Scientist: The starting design is an antibody Fv against AP10, a non-specific lipid-transfer protein from sunflower.

The target is: ITCNDVTGNLTPCLPYLRSGGKPTPACCAGAKKLLGATRTQADRRTACKCAKTAAPQLKVRPDMASSLPGKCGISTSIPINPNVNCNTIP

The antibody is: VH: QVQLVQSGAEVKKPGSSVKVSCKASGYTFTDHYIHWVRQAPGQGLEWMGIIFPKYSVTYYNQRFKGRVTITADESTSTAYMELSSLRSEDTAVYYCARDENTLMAILYWGQGTLVTVSS VL: DIVMTQTPLSLSVTPGQPASISCRSSQSLLHDGIINSLHWYLQKPGQSPQLLIYKASNRLSGVPDRFSGSGSGTDFTLKISRVEAEDVGVYYCMQDLLLPVTFGQGTKLEIK

Predicted starting complex, target first:
Amino acid sequence: ITCNDVTGNLTPCLPYLRSGGKPTPACCAGAKKLLGATRTQADRRTACKCAKTAAPQLKVRPDMASSLPGKCGISTSIPINPNVNCNTIP
Amino acid sequence: QVQLVQSGAEVKKPGSSVKVSCKASGYTFTDHYIHWVRQAPGQGLEWMGIIFPKYSVTYYNQRFKGRVTITADESTSTAYMELSSLRSEDTAVYYCARDENTLMAILYWGQGTLVTVSS
Amino acid sequence: DIVMTQTPLSLSVTPGQPASISCRSSQSLLHDGIINSLHWYLQKPGQSPQLLIYKASNRLSGVPDRFSGSGSGTDFTLKISRVEAEDVGVYYCMQDLLLPVTFGQGTKLEIK
């Protein structure tokens, strides 16, 4: 998986991630596709690092990022916040 | 009413540091990015950096080469910008500013703080 | 960094006449293929900047309807249909698609 894959799948989420509200169906579809594309520990760690690098530059709200899985019906035990250590993700 | 009230004007010598405060009121301080923007006399606007207070997530304009530090104190709803190794070209009005999330644009600005750097 | 280029840098207008300000970005400001992260500000003499137009074409509540914004991608225009004395100041375009946030150089509007 590449950082372009990560940001490309989550581009439909940018309005939600920057301003709040409700994620669109396209946003949730992209989030689910990214989850399905990160099947190994290495893929998940890479996706984490890509997101941590891109999020500040795109002015993503950390609170919206952390709530995205729940709002899209995505079950995950992985903490989504800017302080997560990507190397600890299982 | 959203308000951003900044500390008063300062006169500084070259090589020193300045720390400008920005007290926020009228909203949940931790839920919004705070920007810092400066304006040298007769010049345009220059963006310095940003903070999201809840997580202390910052991003700085590389033009300042590590001289800028932005912090936030949740208990006082106050953001701070510290600029070190001051030079005469750092003479400017310094603004804090806050996004309006639904507009996805900076809407609220502090009144500005004049920092004068002179020997 | 995204470079924002405004033209003209100075504009002197007879009251009641139109004014037009151009802003060009070095890359597209569309952040999902739809929404332009381009905003227009007015800084009146001695004041902090104030938002006029957000997302290229949306007038902020309370801004007179003689102000309008248009454009998409890399080319944007602010128009004032009938300039009034209170419109004096410096106009800035600004992008916040990618940090660092960048502004145009400013366009000083004066009444002749």

How does it sit?

Colleague: The heavy chain covers the target's Gln57 to Pro62 stretch and Pro82, while the light chain meets target Leu14, Pro15, Arg18, Gln57 and Leu58. Heavy Asp99 and light Asp96 form salt bridges with target Lys59, and light Asp96 also pairs with target Arg18. Numbering is sequential along each chain, without an antibody scheme. All structures and outcomes here are computed predictions about the interface, not measurements.

Scientist: Can a candidate with heavy Phe52 to Tyr out-bind the start?

Colleague: Yes, it is predicted to, and it becomes the working design. The ring still rests on target Pro62, and the added hydroxyl allows a hydrogen bond to target Asp63. Heavy Lys54 also gains a salt bridge to that aspartate.

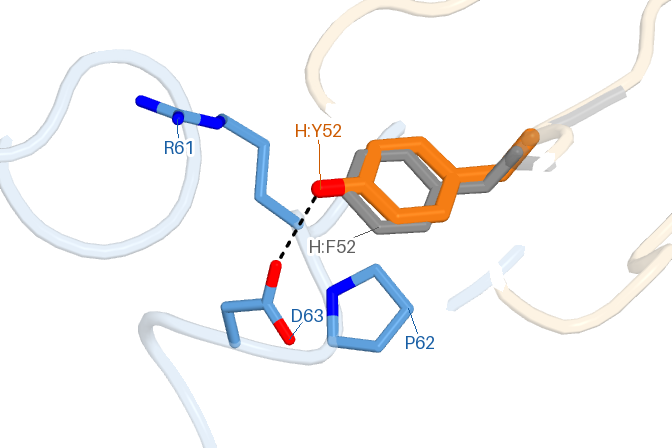
Heavy Phe52 to Tyr, with the old side chain gray, the new one orange, and target Arg61, Pro62 and Asp63 blue. Here and below, any dashes link polar atoms that lie close in one sampled model; a bond that most other predictions lack is treated as absent in the text.

Scientist: What happens to binding with heavy Ala105 to Thr?

Colleague: Predicted binding stays about level, so alanine remains. This CDR-H3 residue goes from no steady contact to grazing target Lys59, to which heavy Met104 gains a backbone hydrogen bond. Apparently these add little.

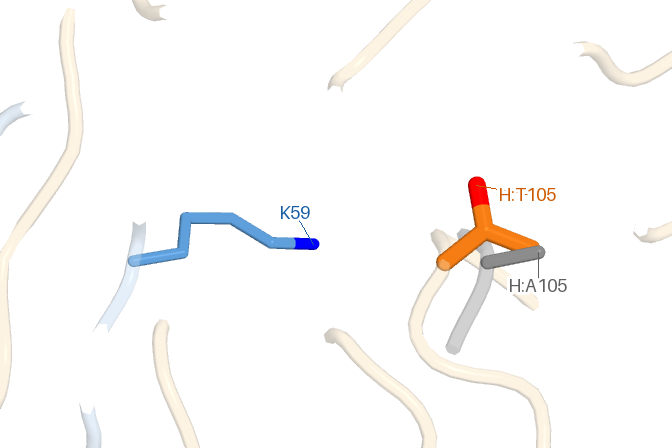
Heavy Ala105 to Thr, beside target Lys59.

Scientist: With heavy Tyr55 to Lys, would the antibody hold on more firmly?

Colleague: No, far less firmly in the prediction. This CDR-H2 tyrosine lies against target Pro62 and Pro82 and hydrogen-bonds to Asp63. Lysine only skims target Pro82 and Asn83, and contacts shift elsewhere too. A flat ring probably suits these prolines better than a flexible, charged chain.

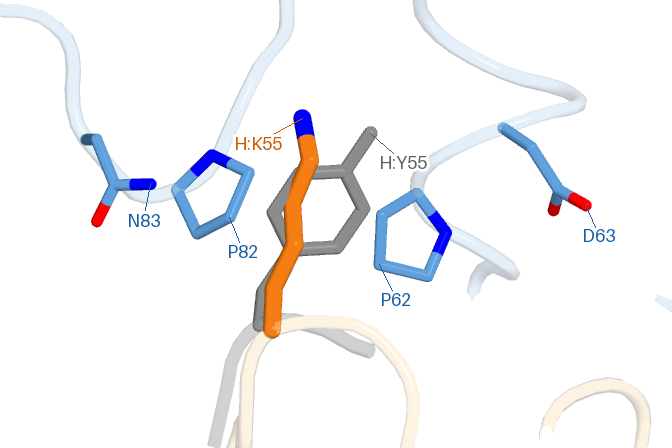
Heavy Tyr55 to Lys, with target Pro62, Asp63, Pro82 and Asn83.

Scientist: Does binding survive heavy Val57 to Lys intact?

Colleague: No, it is predicted to weaken sharply. Valine, also in CDR-H2, nestles against target Pro56 and Pro82. The lysine candidate has no reliable placement, so I can only infer that this spot prefers something compact and nonpolar.

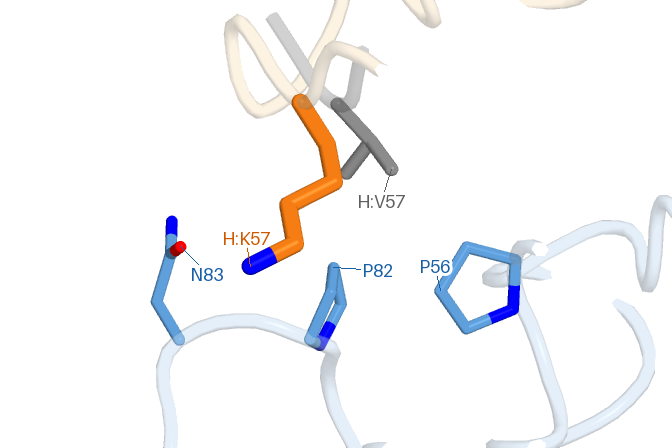
Heavy Val57 to Lys, with target Pro56, Pro82 and Asn83.

Scientist: If the antibody carried light Leu98 to Asn, would binding get stronger?

Colleague: No, modelled binding weakens greatly instead. This CDR-L3 leucine leans on target Leu58. Where asparagine would sit is uncertain, but a polar amide is plausibly a poor replacement in a hydrophobic contact.

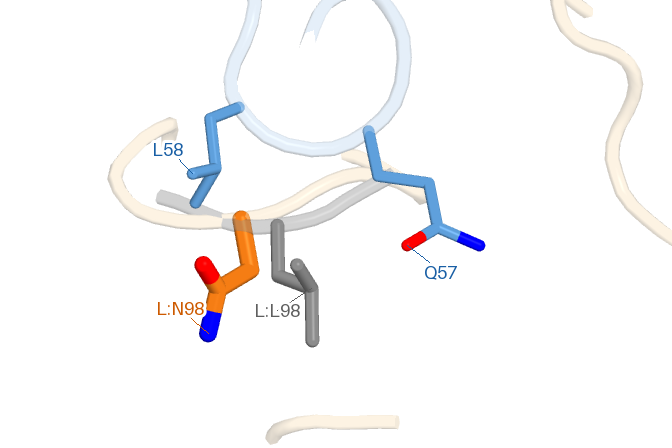
Light Leu98 to Asn, with target Gln57 and Leu58.

Scientist: Can the light Asp96 to Arg candidate out-bind the working design?

Colleague: No, its predicted binding falls far short. From CDR-L3, aspartate pairs with the positive charges of target Arg18 and Lys59. Arginine would presumably repel them, although its modelled arrangement is too uncertain to show that.

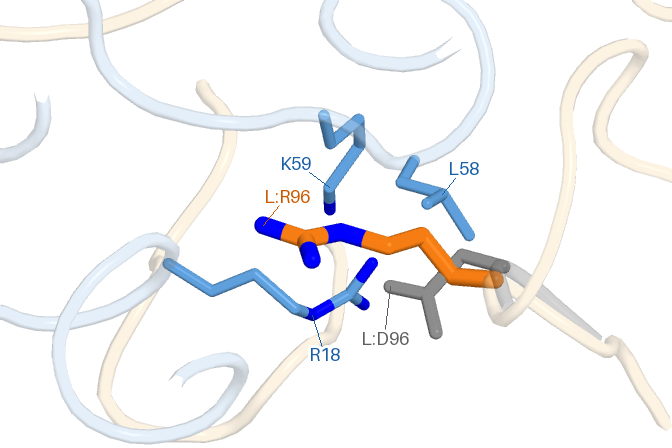
Light Asp96 to Arg, laid onto the earlier design's pose, with target Arg18, Leu58 and Lys59.

Scientist: What happens when the antibody carries light Leu98 to Ser?

Colleague: Binding is expected to deteriorate. Serine gives up leucine's contact with target Leu58 and only brushes Gln57. Like asparagine it is polar, which suggests that this position needs nonpolar surface.

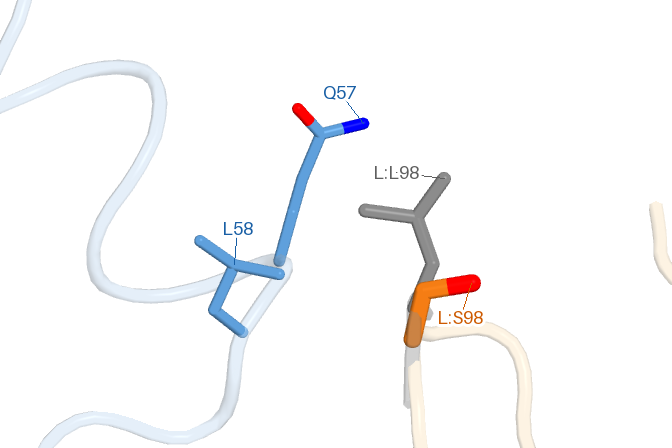
Light Leu98 to Ser, with target Gln57 and Leu58.

Scientist: Would heavy Tyr52 to Met give a firmer hold?

Colleague: No, the computed hold is much looser. Tyrosine offers a ring to target Pro62 and a hydrogen bond to Asp63. Methionine has neither ring nor hydroxyl, a likely reason, though this candidate cannot be placed with confidence.

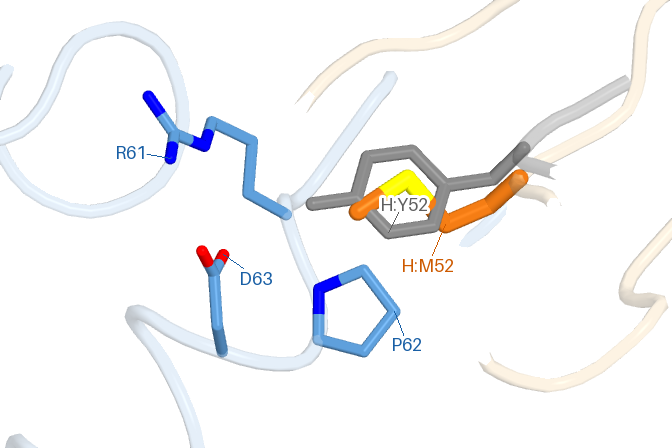
Heavy Tyr52 to Met, with target Arg61, Pro62 and Asp63.

Scientist: Does binding survive the substitution of heavy Asp31 to Ile?

Colleague: Yes, and it is predicted to improve, so isoleucine joins heavy Tyr52 in the working design. The CDR-H1 aspartate sits near target Asp63, negative beside negative. Isoleucine hardly reaches target Arg61 and Asp63, so relief of that repulsion may matter more than its own contacts. Heavy Tyr52 also settles against target Arg61.

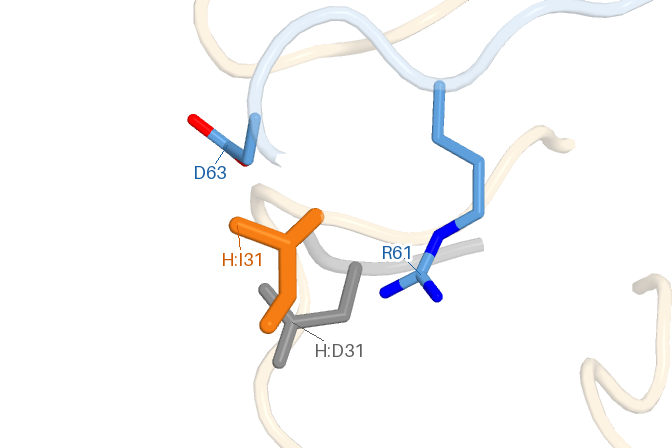
Heavy Asp31 to Ile, with target Arg61 and Asp63.

Scientist: Would binding get stronger with light Leu99 to His?

Colleague: No, it would be expected to weaken. Histidine keeps this CDR-L3 leucine's contacts with target Gln57 and Lys59, including the backbone hydrogen bond to Gln57, and adds a hydrogen bond to the backbone of target Pro56. However, heavy Tyr59 loses its hydrogen bond to target Gln57, so accommodating the ring may disturb its neighbours.

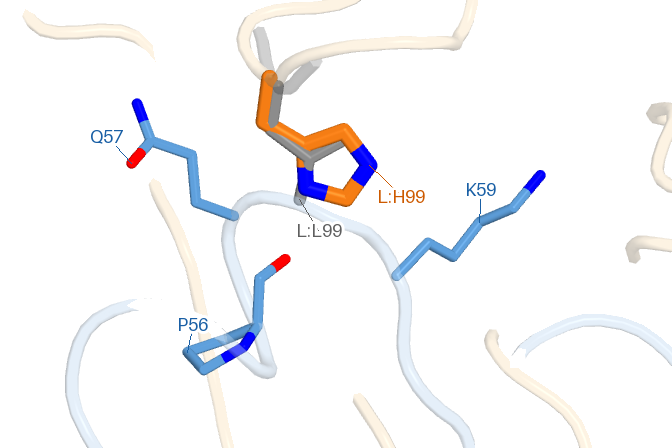
Light Leu99 to His, with target Pro56, Gln57 and Lys59.

Scientist: Can a candidate with heavy Ile31 to Trp out-bind the working design?

Colleague: No, it falls short in the prediction. Tryptophan grazes only target Arg61, and heavy Tyr52 loses its contact with that arginine. Tryptophan is uncharged like isoleucine, so size or shape seems to matter here too.

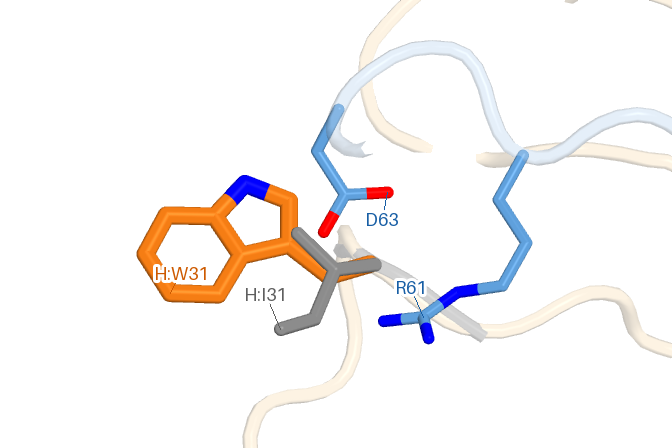
Heavy Ile31 to Trp, with target Arg61 and Asp63.

Scientist: What does heavy Tyr59 to Glu do to binding?

Colleague: Predicted binding deteriorates badly. This CDR-H2 tyrosine lies along target Gln57 and hydrogen-bonds to it, whereas glutamate touches target Pro56 instead. The shorter, charged side chain probably cannot replace the ring's reach and broad face.

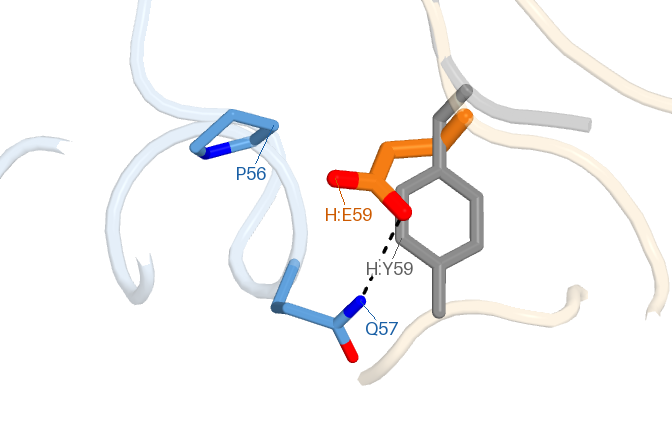
Heavy Tyr59 to Glu, with target Pro56 and Gln57.

Scientist: Would the antibody grip more firmly with light Leu99 to Phe?

Colleague: No, far less firmly, as modelled. Leucine fits against target Gln57 and Lys59, while phenylalanine yields no trustworthy arrangement to compare. Taken with histidine, this suggests that rings fit here less well than a branched aliphatic chain.

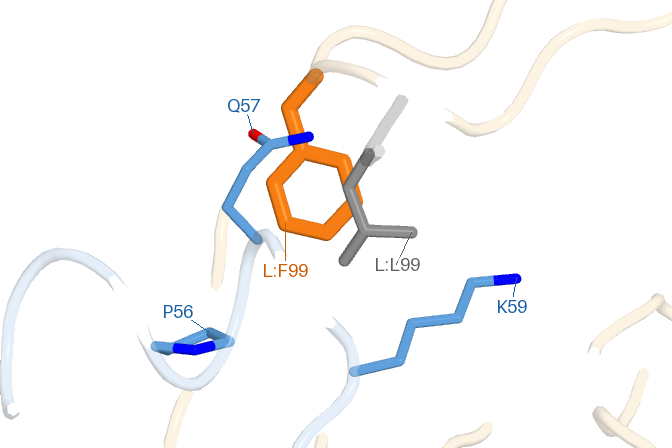
Light Leu99 to Phe, with target Pro56, Gln57 and Lys59.

Scientist: Does binding come through light Asp96 to Asn intact?

Colleague: No, computed binding drops steeply. Asparagine is about aspartate's size but cannot form its salt bridges to target Arg18 and Lys59. The new contacts are uncertain, yet this and the arginine candidate together point to a need for the negative charge itself.

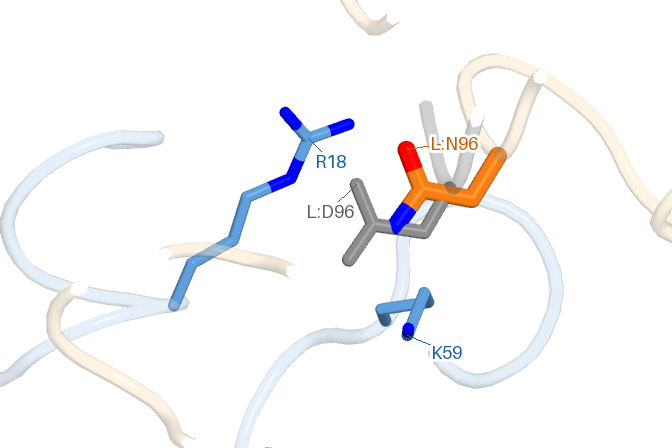
Light Asp96 to Asn, with target Arg18 and Lys59.

Scientist: If the antibody carried light Ser37 to Phe, would binding get stronger?

Colleague: Yes, it is predicted to get much stronger, and the substitution is kept. Serine in CDR-L1 scarcely reaches target Arg18, whereas phenylalanine presses against target Leu14 and Arg18, probably filling space that serine leaves empty. Meanwhile, contact with target Pro56 passes from heavy Val57 to heavy Tyr59.

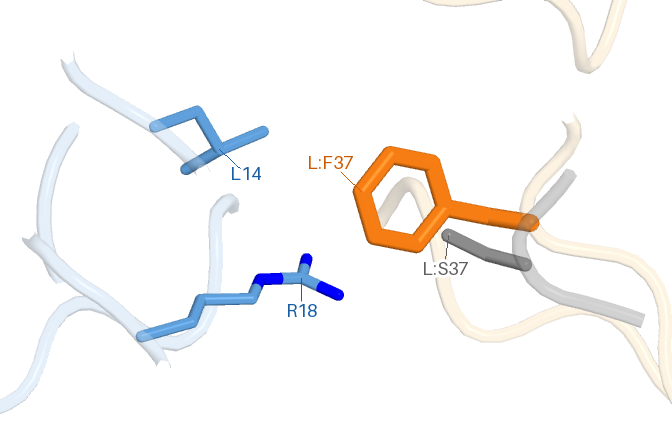
Light Ser37 to Phe, with target Leu14 and Arg18.

Scientist: Which candidate ranks best overall?

Colleague: The one combining heavy Phe52 to Tyr, heavy Asp31 to Ile and light Ser37 to Phe. Its predicted binding is far better than the start's, and its interface is modelled with confidence.

Its sequence is: VH: QVQLVQSGAEVKKPGSSVKVSCKASGYTFTIHYIHWVRQAPGQGLEWMGIIYPKYSVTYYNQRFKGRVTITADESTSTAYMELSSLRSEDTAVYYCARDENTLMAILYWGQGTLVTVSS VL: DIVMTQTPLSLSVTPGQPASISCRSSQSLLHDGIINFLHWYLQKPGQSPQLLIYKASNRLSGVPDRFSGSGSGTDFTLKISRVEAEDVGVYYCMQDLLLPVTFGQGTKLEIK

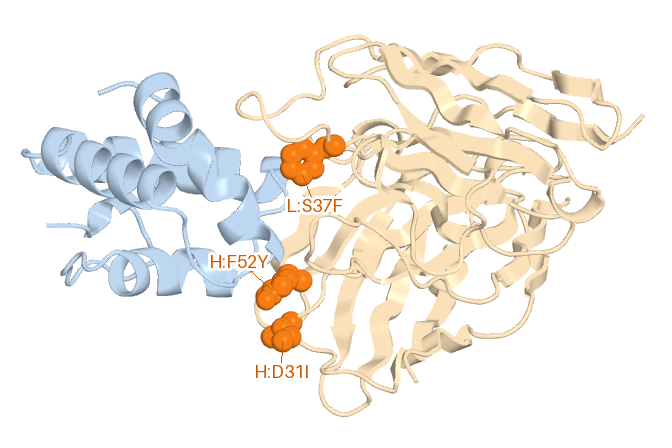
The whole final complex, with the target pale blue, the binder pale orange, and side chains that differ from the start as orange spheres.

Scientist: So what does this target want from a binder?

Colleague: The predictions favor negative charge facing target Arg18 and Lys59, supplied by light Asp96. Heavy Asp99 and heavy Tyr33 also engage that lysine, though no candidate tests them. Around this charged centre, they favor tyrosines at heavy 52 and 55 for target Pro62 and Asp63, another at heavy 59 for target Gln57, and phenylalanine at light 37 for target Leu14 and Arg18. Branched nonpolar side chains do best at heavy 57, by target Pro82, at light 98 and 99, along target Gln57 and Leu58, and at heavy 31 on the rim.

They argue against neutralizing or reversing the charge at light 96, trading those tyrosines for flexible chains, or putting lysine at heavy 57, polar residues at light 98 or rings at light 99. At heavy 31, beside target Asp63, they disfavor both a negative charge and a very bulky side chain.